The surface this binder covers is a stretch of helix, with some neighbouring strand and loop, on a BON domain-containing protein from Algibacter luteus. It mixes hydrophobic side chains and glycines with a few polar and charged groups. The binder is a helical miniprotein of 77 residues.

Target sequence: MGLYSFNKNSGVKLIDFDKTEGVANDLELNEALARKLEASINDLCIQVEELKINVVEDIVSVSGLVCDVATKNKVILIIGGTFGISTVNDQIIVEDQEISAQFHTVSSADSLVEN

Starting binder: SQYDFAKYKNNPDFRKFFDLFIEVKEKVDEEDDDFLDSLVEIAEKLFERFKKENPDLREFFESLYELILLLVEKKKS

Here is the predicted structure of the unmutated complex.
Amino acid sequence: MGLYSFNKNSGVKLIDFDKTEGVANDLELNEALARKLEASINDLCIQVEELKINVVEDIVSVSGLVCDVATKNKVILIIGGTFGISTVNDQIIVEDQEISAQFHTVSSADSLVEN
Amino acid sequence: SQYDFAKYKNNPDFRKFFDLFIEVKEKVDEEDDDFLDSLVEIAEKLFERFKKENPDLREFFESLYELILLLVEKKKS
């Protein structure tokens, strides 16, 4: 878990403010960005259980469950590579497959040589 | 992890490779396969160099390189 800083003036623009449309309030814009970030992650078939993205100003909080650190890093980098985001608040939980395998082994072999 | 976040953010090799990731993400829907293959070739050469020169940041370079490959592969499929 942690805070990751990014350059908010760099990255892919997911929200386009057309001057011919009415002015959306900040809550509506934050929800639209959150949905587009979710779509970006899902489009690459990155598996995050119970993915939740919350946008407040230029800070994005992301939570969910992933199988390894590499998957977590991909999510963070996708979000941080988006224009207008200065901070990603990482609340993702990593369930390491090695840890899961060790737990399964301990249940079977019980305290044999866990440590 | 709570490791020194500033190390990767301010690393010039990481910044160049992150900018390449952003460029691929912006261009993947607009460019033809030959152009994207050229970007992947550049990404591979930079990845091997930057990973070797920055072993403490290998995990982030690996994740960025994998994202570049995923973007291109999805477009080609």

The binder's first helix lies against the target's strand residues Y4 and S5. Its second reaches the target's loop residues F6, G11 and V12, along with helical L77 and G81. Its fourth runs along the target's N73, K74, L77 and I78 toward D43 and L44. Both chains have a K74, so watch which is meant.

All the structures and shifts in binding described here come from computation, with nothing measured. Each variant makes one change to the binder and is compared with the reference, the best design so far, which at first is the starting binder.

S63M replaces a serine in the fourth helix that only brushes the target's A70, N73, K74 and L77. Predicted binding is greatly reduced. The variant has no reliable modelled placement on the target, so there are no new contacts to read. A small residue near so many target residues probably sits in a tight space, which methionine would overfill.

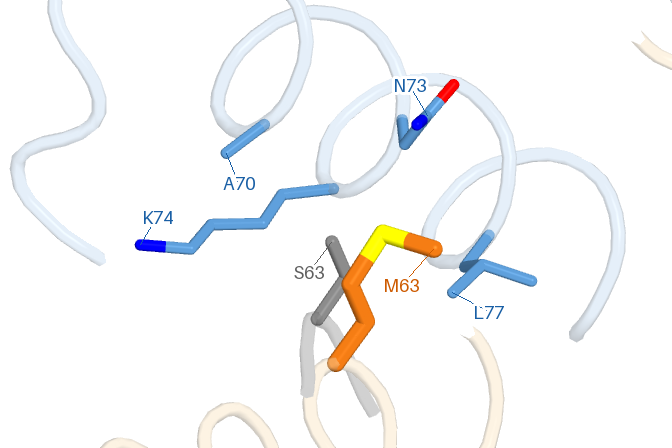
S63M beside target A70, N73, K74 and L77, with the old side chain in gray, the new one in orange and the target's residues in blue. These views use one predicted model apiece and draw its polar contacts as dashes; the text follows the consensus of the predictions, so the two can differ.

L70A shortens a fourth-helix leucine that rests against the target's K74. This variant is predicted to bind much more weakly. Alanine loses that contact and only grazes the target's L44. A lysine's long hydrocarbon stem makes a useful packing surface, and a lone methyl group is probably too short to reach it.

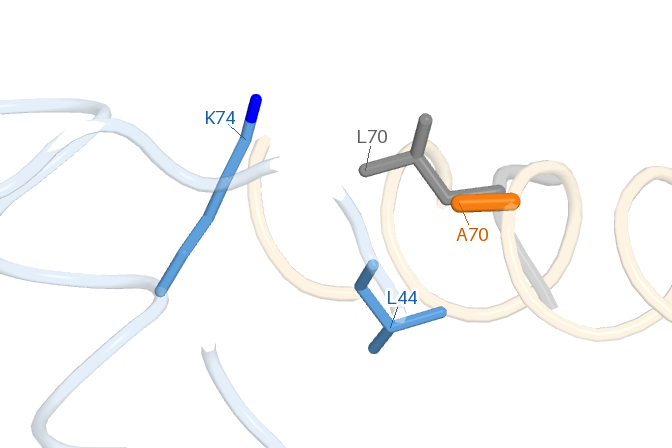
L70A with target L44 and K74.

F18L changes a second-helix phenylalanine that lies against the target's F6, L77 and G81. Predicted binding drops sharply. Leucine keeps only the contact with F6. Glycine leaves a flat patch on a helix that suits a broad ring, and leucine, though hydrophobic too, seems unable to span the gap from the target's loop to its helix.

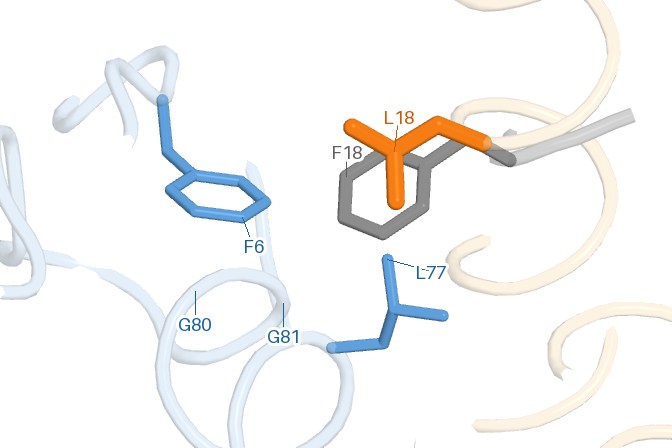
F18L among target F6, L77, G80 and G81.

In E26L, the residue replaced is a second-helix glutamate touching the target's V12. Predicted binding is essentially unchanged, so the glutamate stays. Leucine touches the same valine. The contact may be too exposed for a more hydrophobic partner to add much.

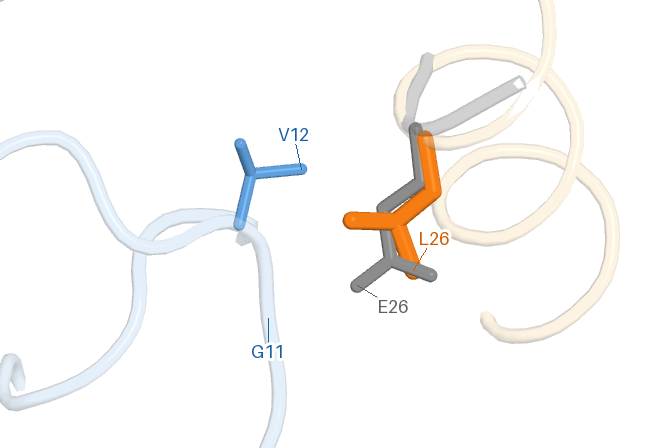
E26L near target G11 and V12.

S63D returns to the serine lying lightly against the target's A70, N73, K74 and L77. The prediction is for far weaker binding, and no dependable arrangement of the complex emerges. A nearby lysine might seem to invite an acid, but aspartate is larger than serine and costly to strip of water. Like methionine, it probably cannot be accommodated here.

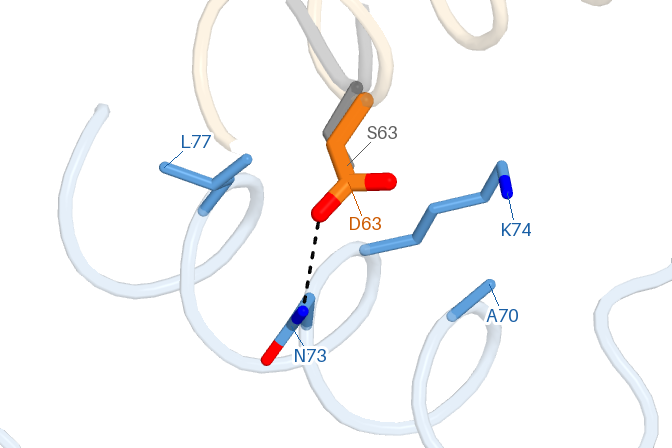
S63D with target A70, N73, K74 and L77.

L70E puts an acid in place of the leucine that leans on the target's K74. Predicted binding is strongly reduced, even though the glutamate forms a salt bridge with that lysine. The charge pair apparently cannot make up for leucine's nonpolar fit. A new interaction always has to be weighed against the one it displaces.

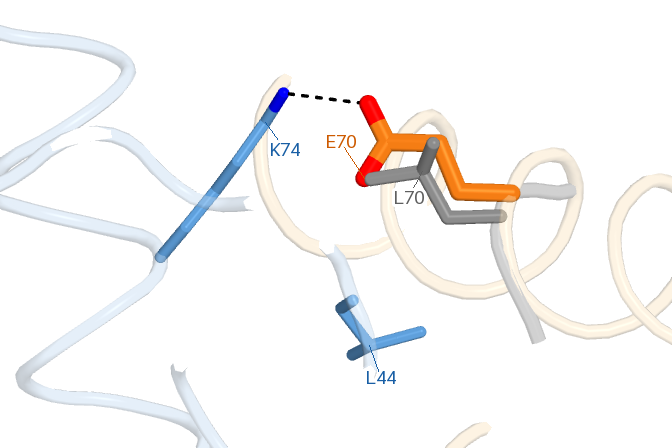
L70E alongside target L44 and K74.

F60L swaps out a fourth-helix phenylalanine that contacts the target's Y4 and N73. The variant is predicted to bind about as well as the reference, and the change is not kept. Leucine holds on to N73 and lets go of Y4, which suggests that this ring's contact with the tyrosine contributes little.

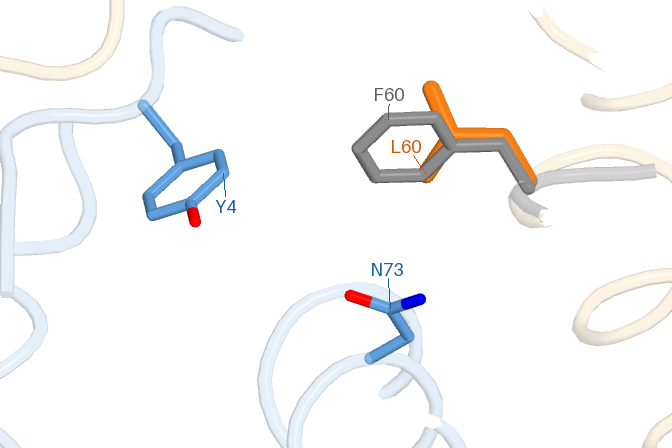
F60L next to target Y4 and N73.

S63A removes the hydroxyl from the serine that skims the target's A70, N73, K74 and L77. Predicted binding is improved, and this variant becomes the reference. Alanine settles against the target's N73 and K74, while the binder's E66 loses its packing against that lysine. A small nonpolar residue that favors helices plausibly lets the two surfaces meet without burying a polar group. That reading also fits the results for methionine and aspartate.

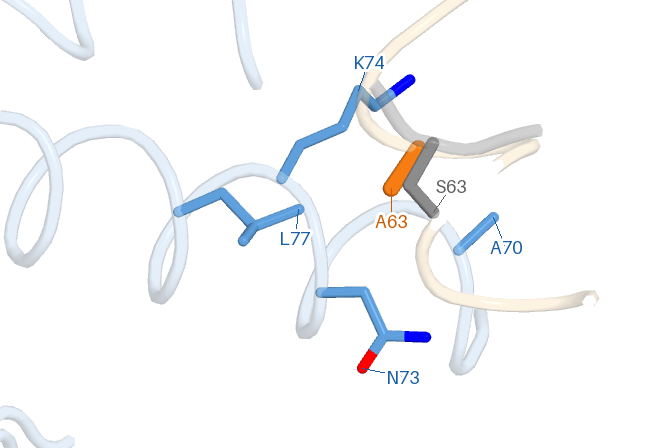
S63A amid target A70, N73, K74 and L77.

Y8L alters a first-helix tyrosine that, in the new reference, lies against the target's Y4 and hydrogen-bonds to the backbone of its S5. The variant is predicted to bind more weakly. Leucine makes no lasting contact with the target. Elsewhere, the binder's E66 regains its packing on the target's K74, and the binder's K74 hydrogen-bonds to the backbone of the target's D43. These gains apparently do not replace the tyrosine's combination of ring and hydroxyl.

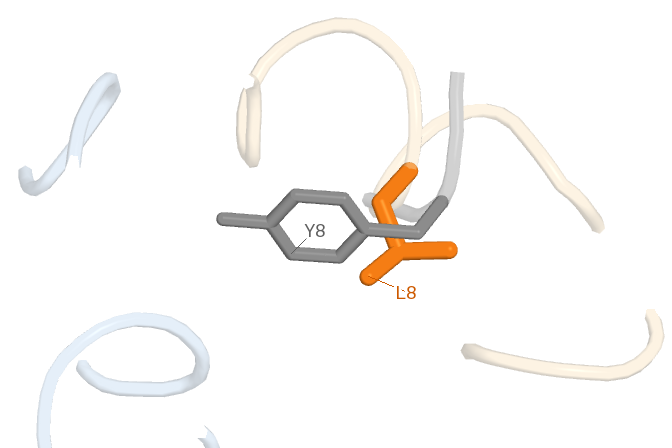
Y8L, with the old binder laid onto the new pose and no target residue close enough to be drawn.

E59S trims a fourth-helix glutamate at the fringe of the target's V69 and N73. Predicted binding stays about level, and the reference stands. Serine keeps only a faint contact with N73, as might be expected at a position that does little at the interface.

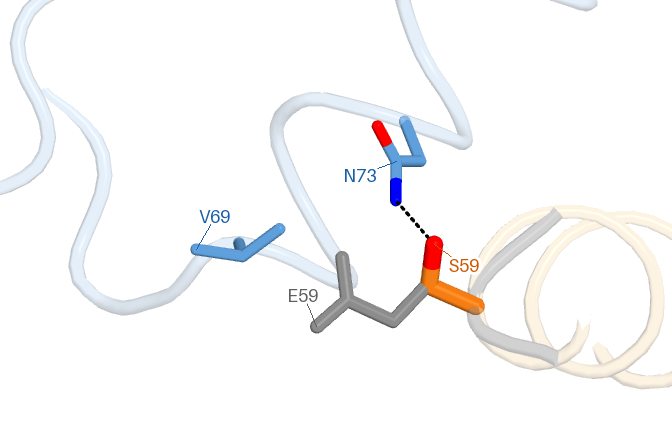
E59S near target V69 and N73.

L70F enlarges the leucine that, in the current reference, only lightly touches the target's L44 and K74. A large loss of predicted binding follows. The ring does press against the target's L44 and C45, and the binder's E66 gains packing on the target's K74. The binder's K74 trades its packing on the target's D43 for a hydrogen bond to that residue's backbone. These contacts do not explain the loss. Since smaller, charged and larger replacements all fare badly, leucine's particular shape may be what matters.

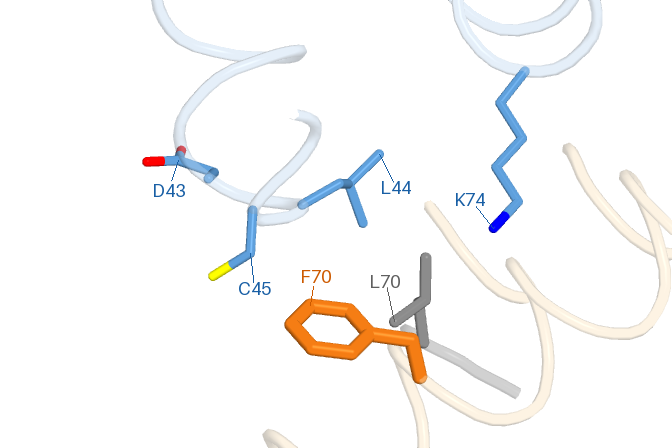
L70F with target D43, L44, C45 and K74.

F5Y adds a hydroxyl to a first-helix phenylalanine that now sits against the target's L3 and Y4. This variant is predicted to bind more tightly and becomes the reference, carrying S63A with it. The tyrosine lies against the target's S5 instead. No new hydrogen bond appears, and the shift in contacts alone does not account for the gain.

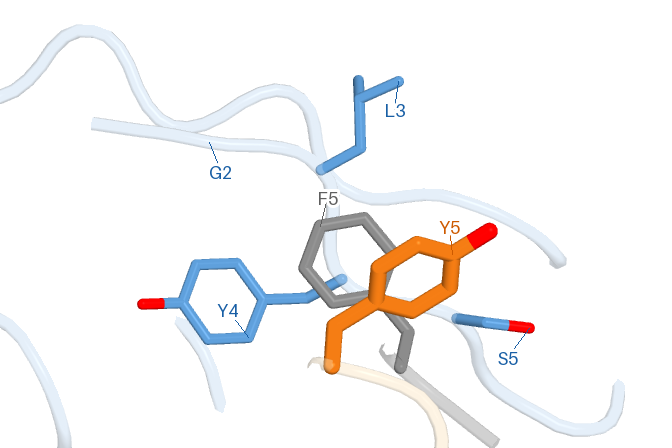
F5Y beside target G2, L3, Y4 and S5.

E59S is now tried on this reference, where the glutamate still just reaches the target's V69 and N73. Once more, predicted binding hardly moves, and the change is set aside. Serine again grazes N73 alone. The same result on two backgrounds supports the idea that this position is peripheral.

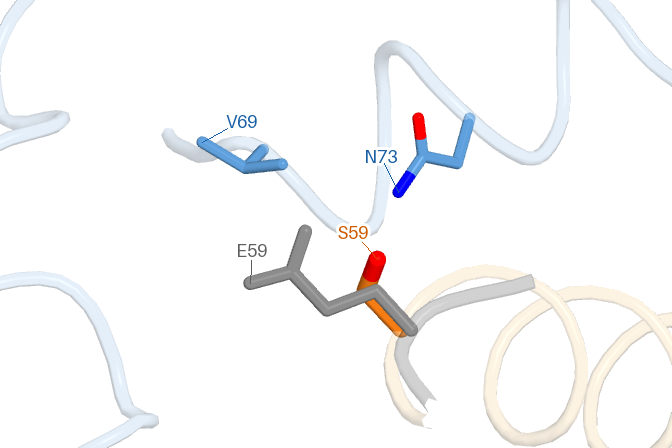
E59S on the reference carrying S63A+F5Y, with target V69 and N73.

L64A cuts back a fourth-helix leucine that meets the target's L77. Predicted binding is much reduced. Alanine scarcely reaches L77, although the binder's L67 now contacts it and the binder's E66 gains packing on the target's K74. The likely cost is a cavity in the hydrophobic cluster around L77, possibly with looser packing inside the binder as well.

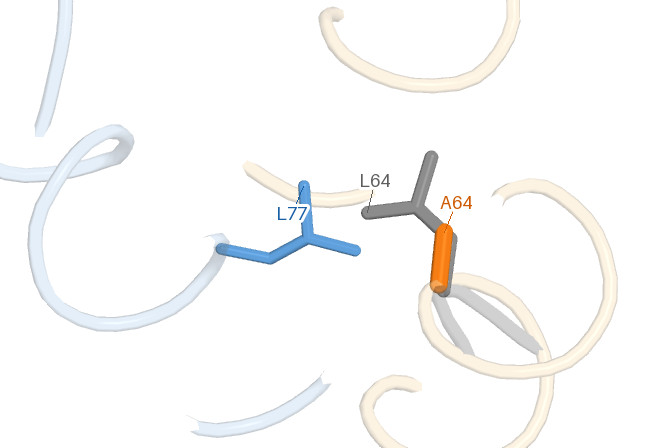
L64A facing target L77.

F21H changes a second-helix phenylalanine that, in this reference, has only glancing contact with the target's L77 and I78. The variant is predicted to bind more weakly. Histidine brushes the target's L77 and G81, and the binder's I22 gains a contact with G81. A more polar ring is probably a poorer match for these nonpolar surroundings.

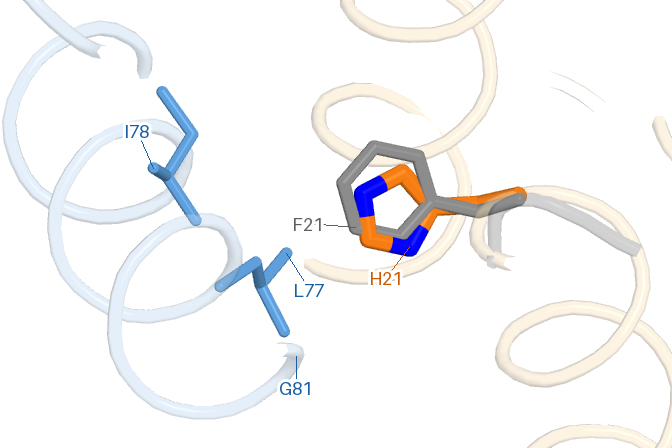
F21H with target L77, I78 and G81.

Y5M replaces the recently introduced tyrosine, which rests on the target's S5. Predicted binding is about the same, so tyrosine is retained. Methionine contacts the target's L3 and Y4, just as phenylalanine does. Neither a ring nor a hydroxyl therefore seems essential here, and the contacts leave tyrosine's advantage over phenylalanine unexplained.

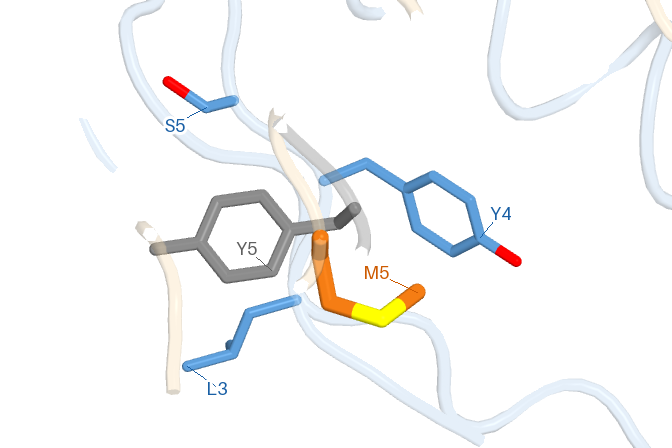
Y5M against target L3, Y4 and S5.

F18E puts a charge in place of the ring spanning the target's F6, L77 and G81. Predicted binding falls steeply, and the binder can no longer be placed on the target with any certainty. Glutamate would give up the ring's broad surface and bring a carboxylate into a hydrophobic pocket. Together with F18L, this suggests that the site needs both size and nonpolar character.

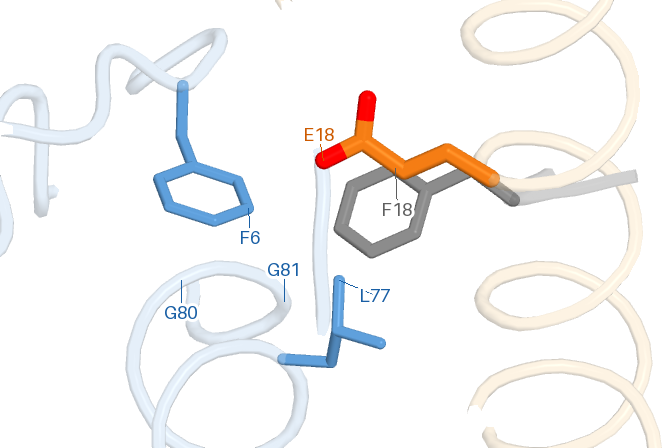
F18E among target F6, L77, G80 and G81.

F21W gives a larger ring to the phenylalanine at the edge of the target's L77 and I78. Here predicted binding is reduced. Tryptophan makes firmer contact with the target's I78, and the binder's I22 again picks up G81, so the contacts offer no clear reason. With histidine also unfavorable, phenylalanine's size and wholly nonpolar ring may best suit the space, perhaps by supporting neighbouring binder residues.

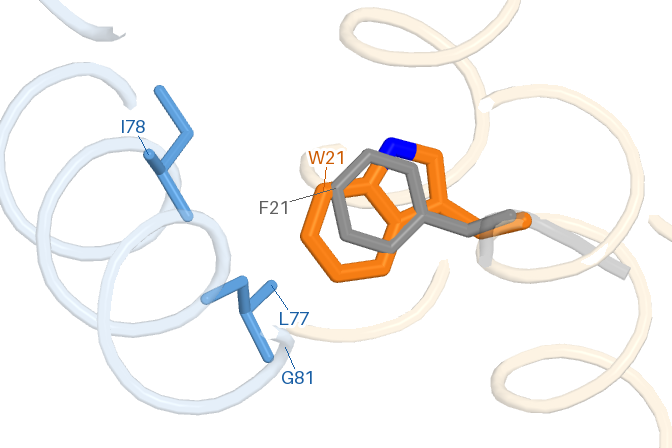
F21W beside target L77, I78 and G81.

L67Y replaces a fourth-helix leucine nestled against the target's K74 and I78. The variant is predicted to bind far more weakly, and its position on the target is too uncertain to interpret. A long, rigid ring with a polar tip probably does not fit where the helices pack closely.

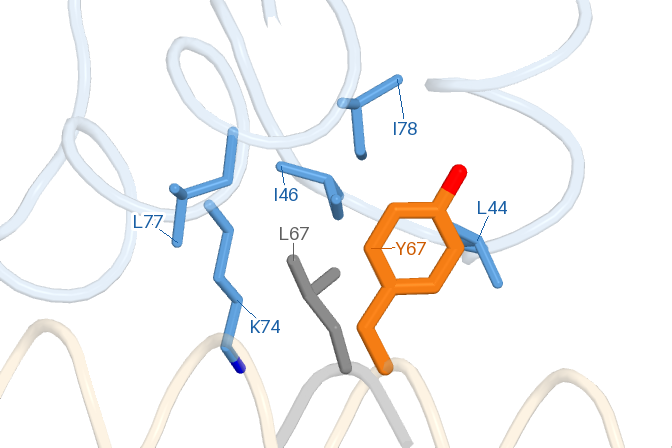
L67Y with target L44, I46, K74, L77 and I78.

The best design overall carries S63A+F5Y. It is predicted to bind much more tightly than the starting binder, and its interface is modelled with confidence.

Final binder: SQYDYAKYKNNPDFRKFFDLFIEVKEKVDEEDDDFLDSLVEIAEKLFERFKKENPDLREFFEALYELILLLVEKKKS

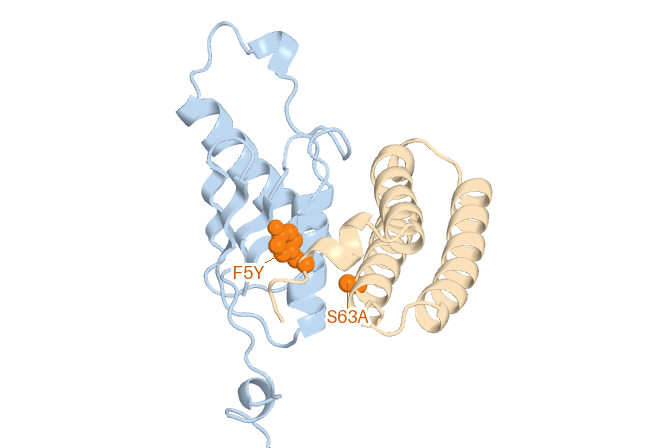
The whole final complex, with the target in pale blue, the binder in pale orange and the side chains changed by S63A+F5Y as orange spheres.

For this target, the predictions favor a closely fitted hydrophobic face over the helix bearing N73, K74, L77, I78 and G81. On the binder, that means a broad nonpolar ring at 18 to bridge the target's F6, L77 and G81, leucine at 64 against L77, and leucine at 67 against K74 and I78. Position 63 does best with alanine, small enough to tuck against the target's N73 and K74. Leucine at 70 and phenylalanine at 21 are preferred over every replacement tried, although both touch the target only lightly in the later designs.

Along the target's strand, the predictions favor tyrosine at binder position 8, where it packs and hydrogen-bonds to the backbone of S5, and tyrosine or methionine at 5. Binder positions 26, 59 and 60 tolerate the changes tried. The final model also has salt bridges from the binder's E66 to the target's K74 and from the binder's K74 to the target's D43, but no variant tests them directly.

The changes to avoid, by these predictions, are acids at binder positions 18, 63 and 70, added bulk at 21, 63, 67 and 70, smaller side chains at 8, 18, 64 and 70, and a more polar ring at 21.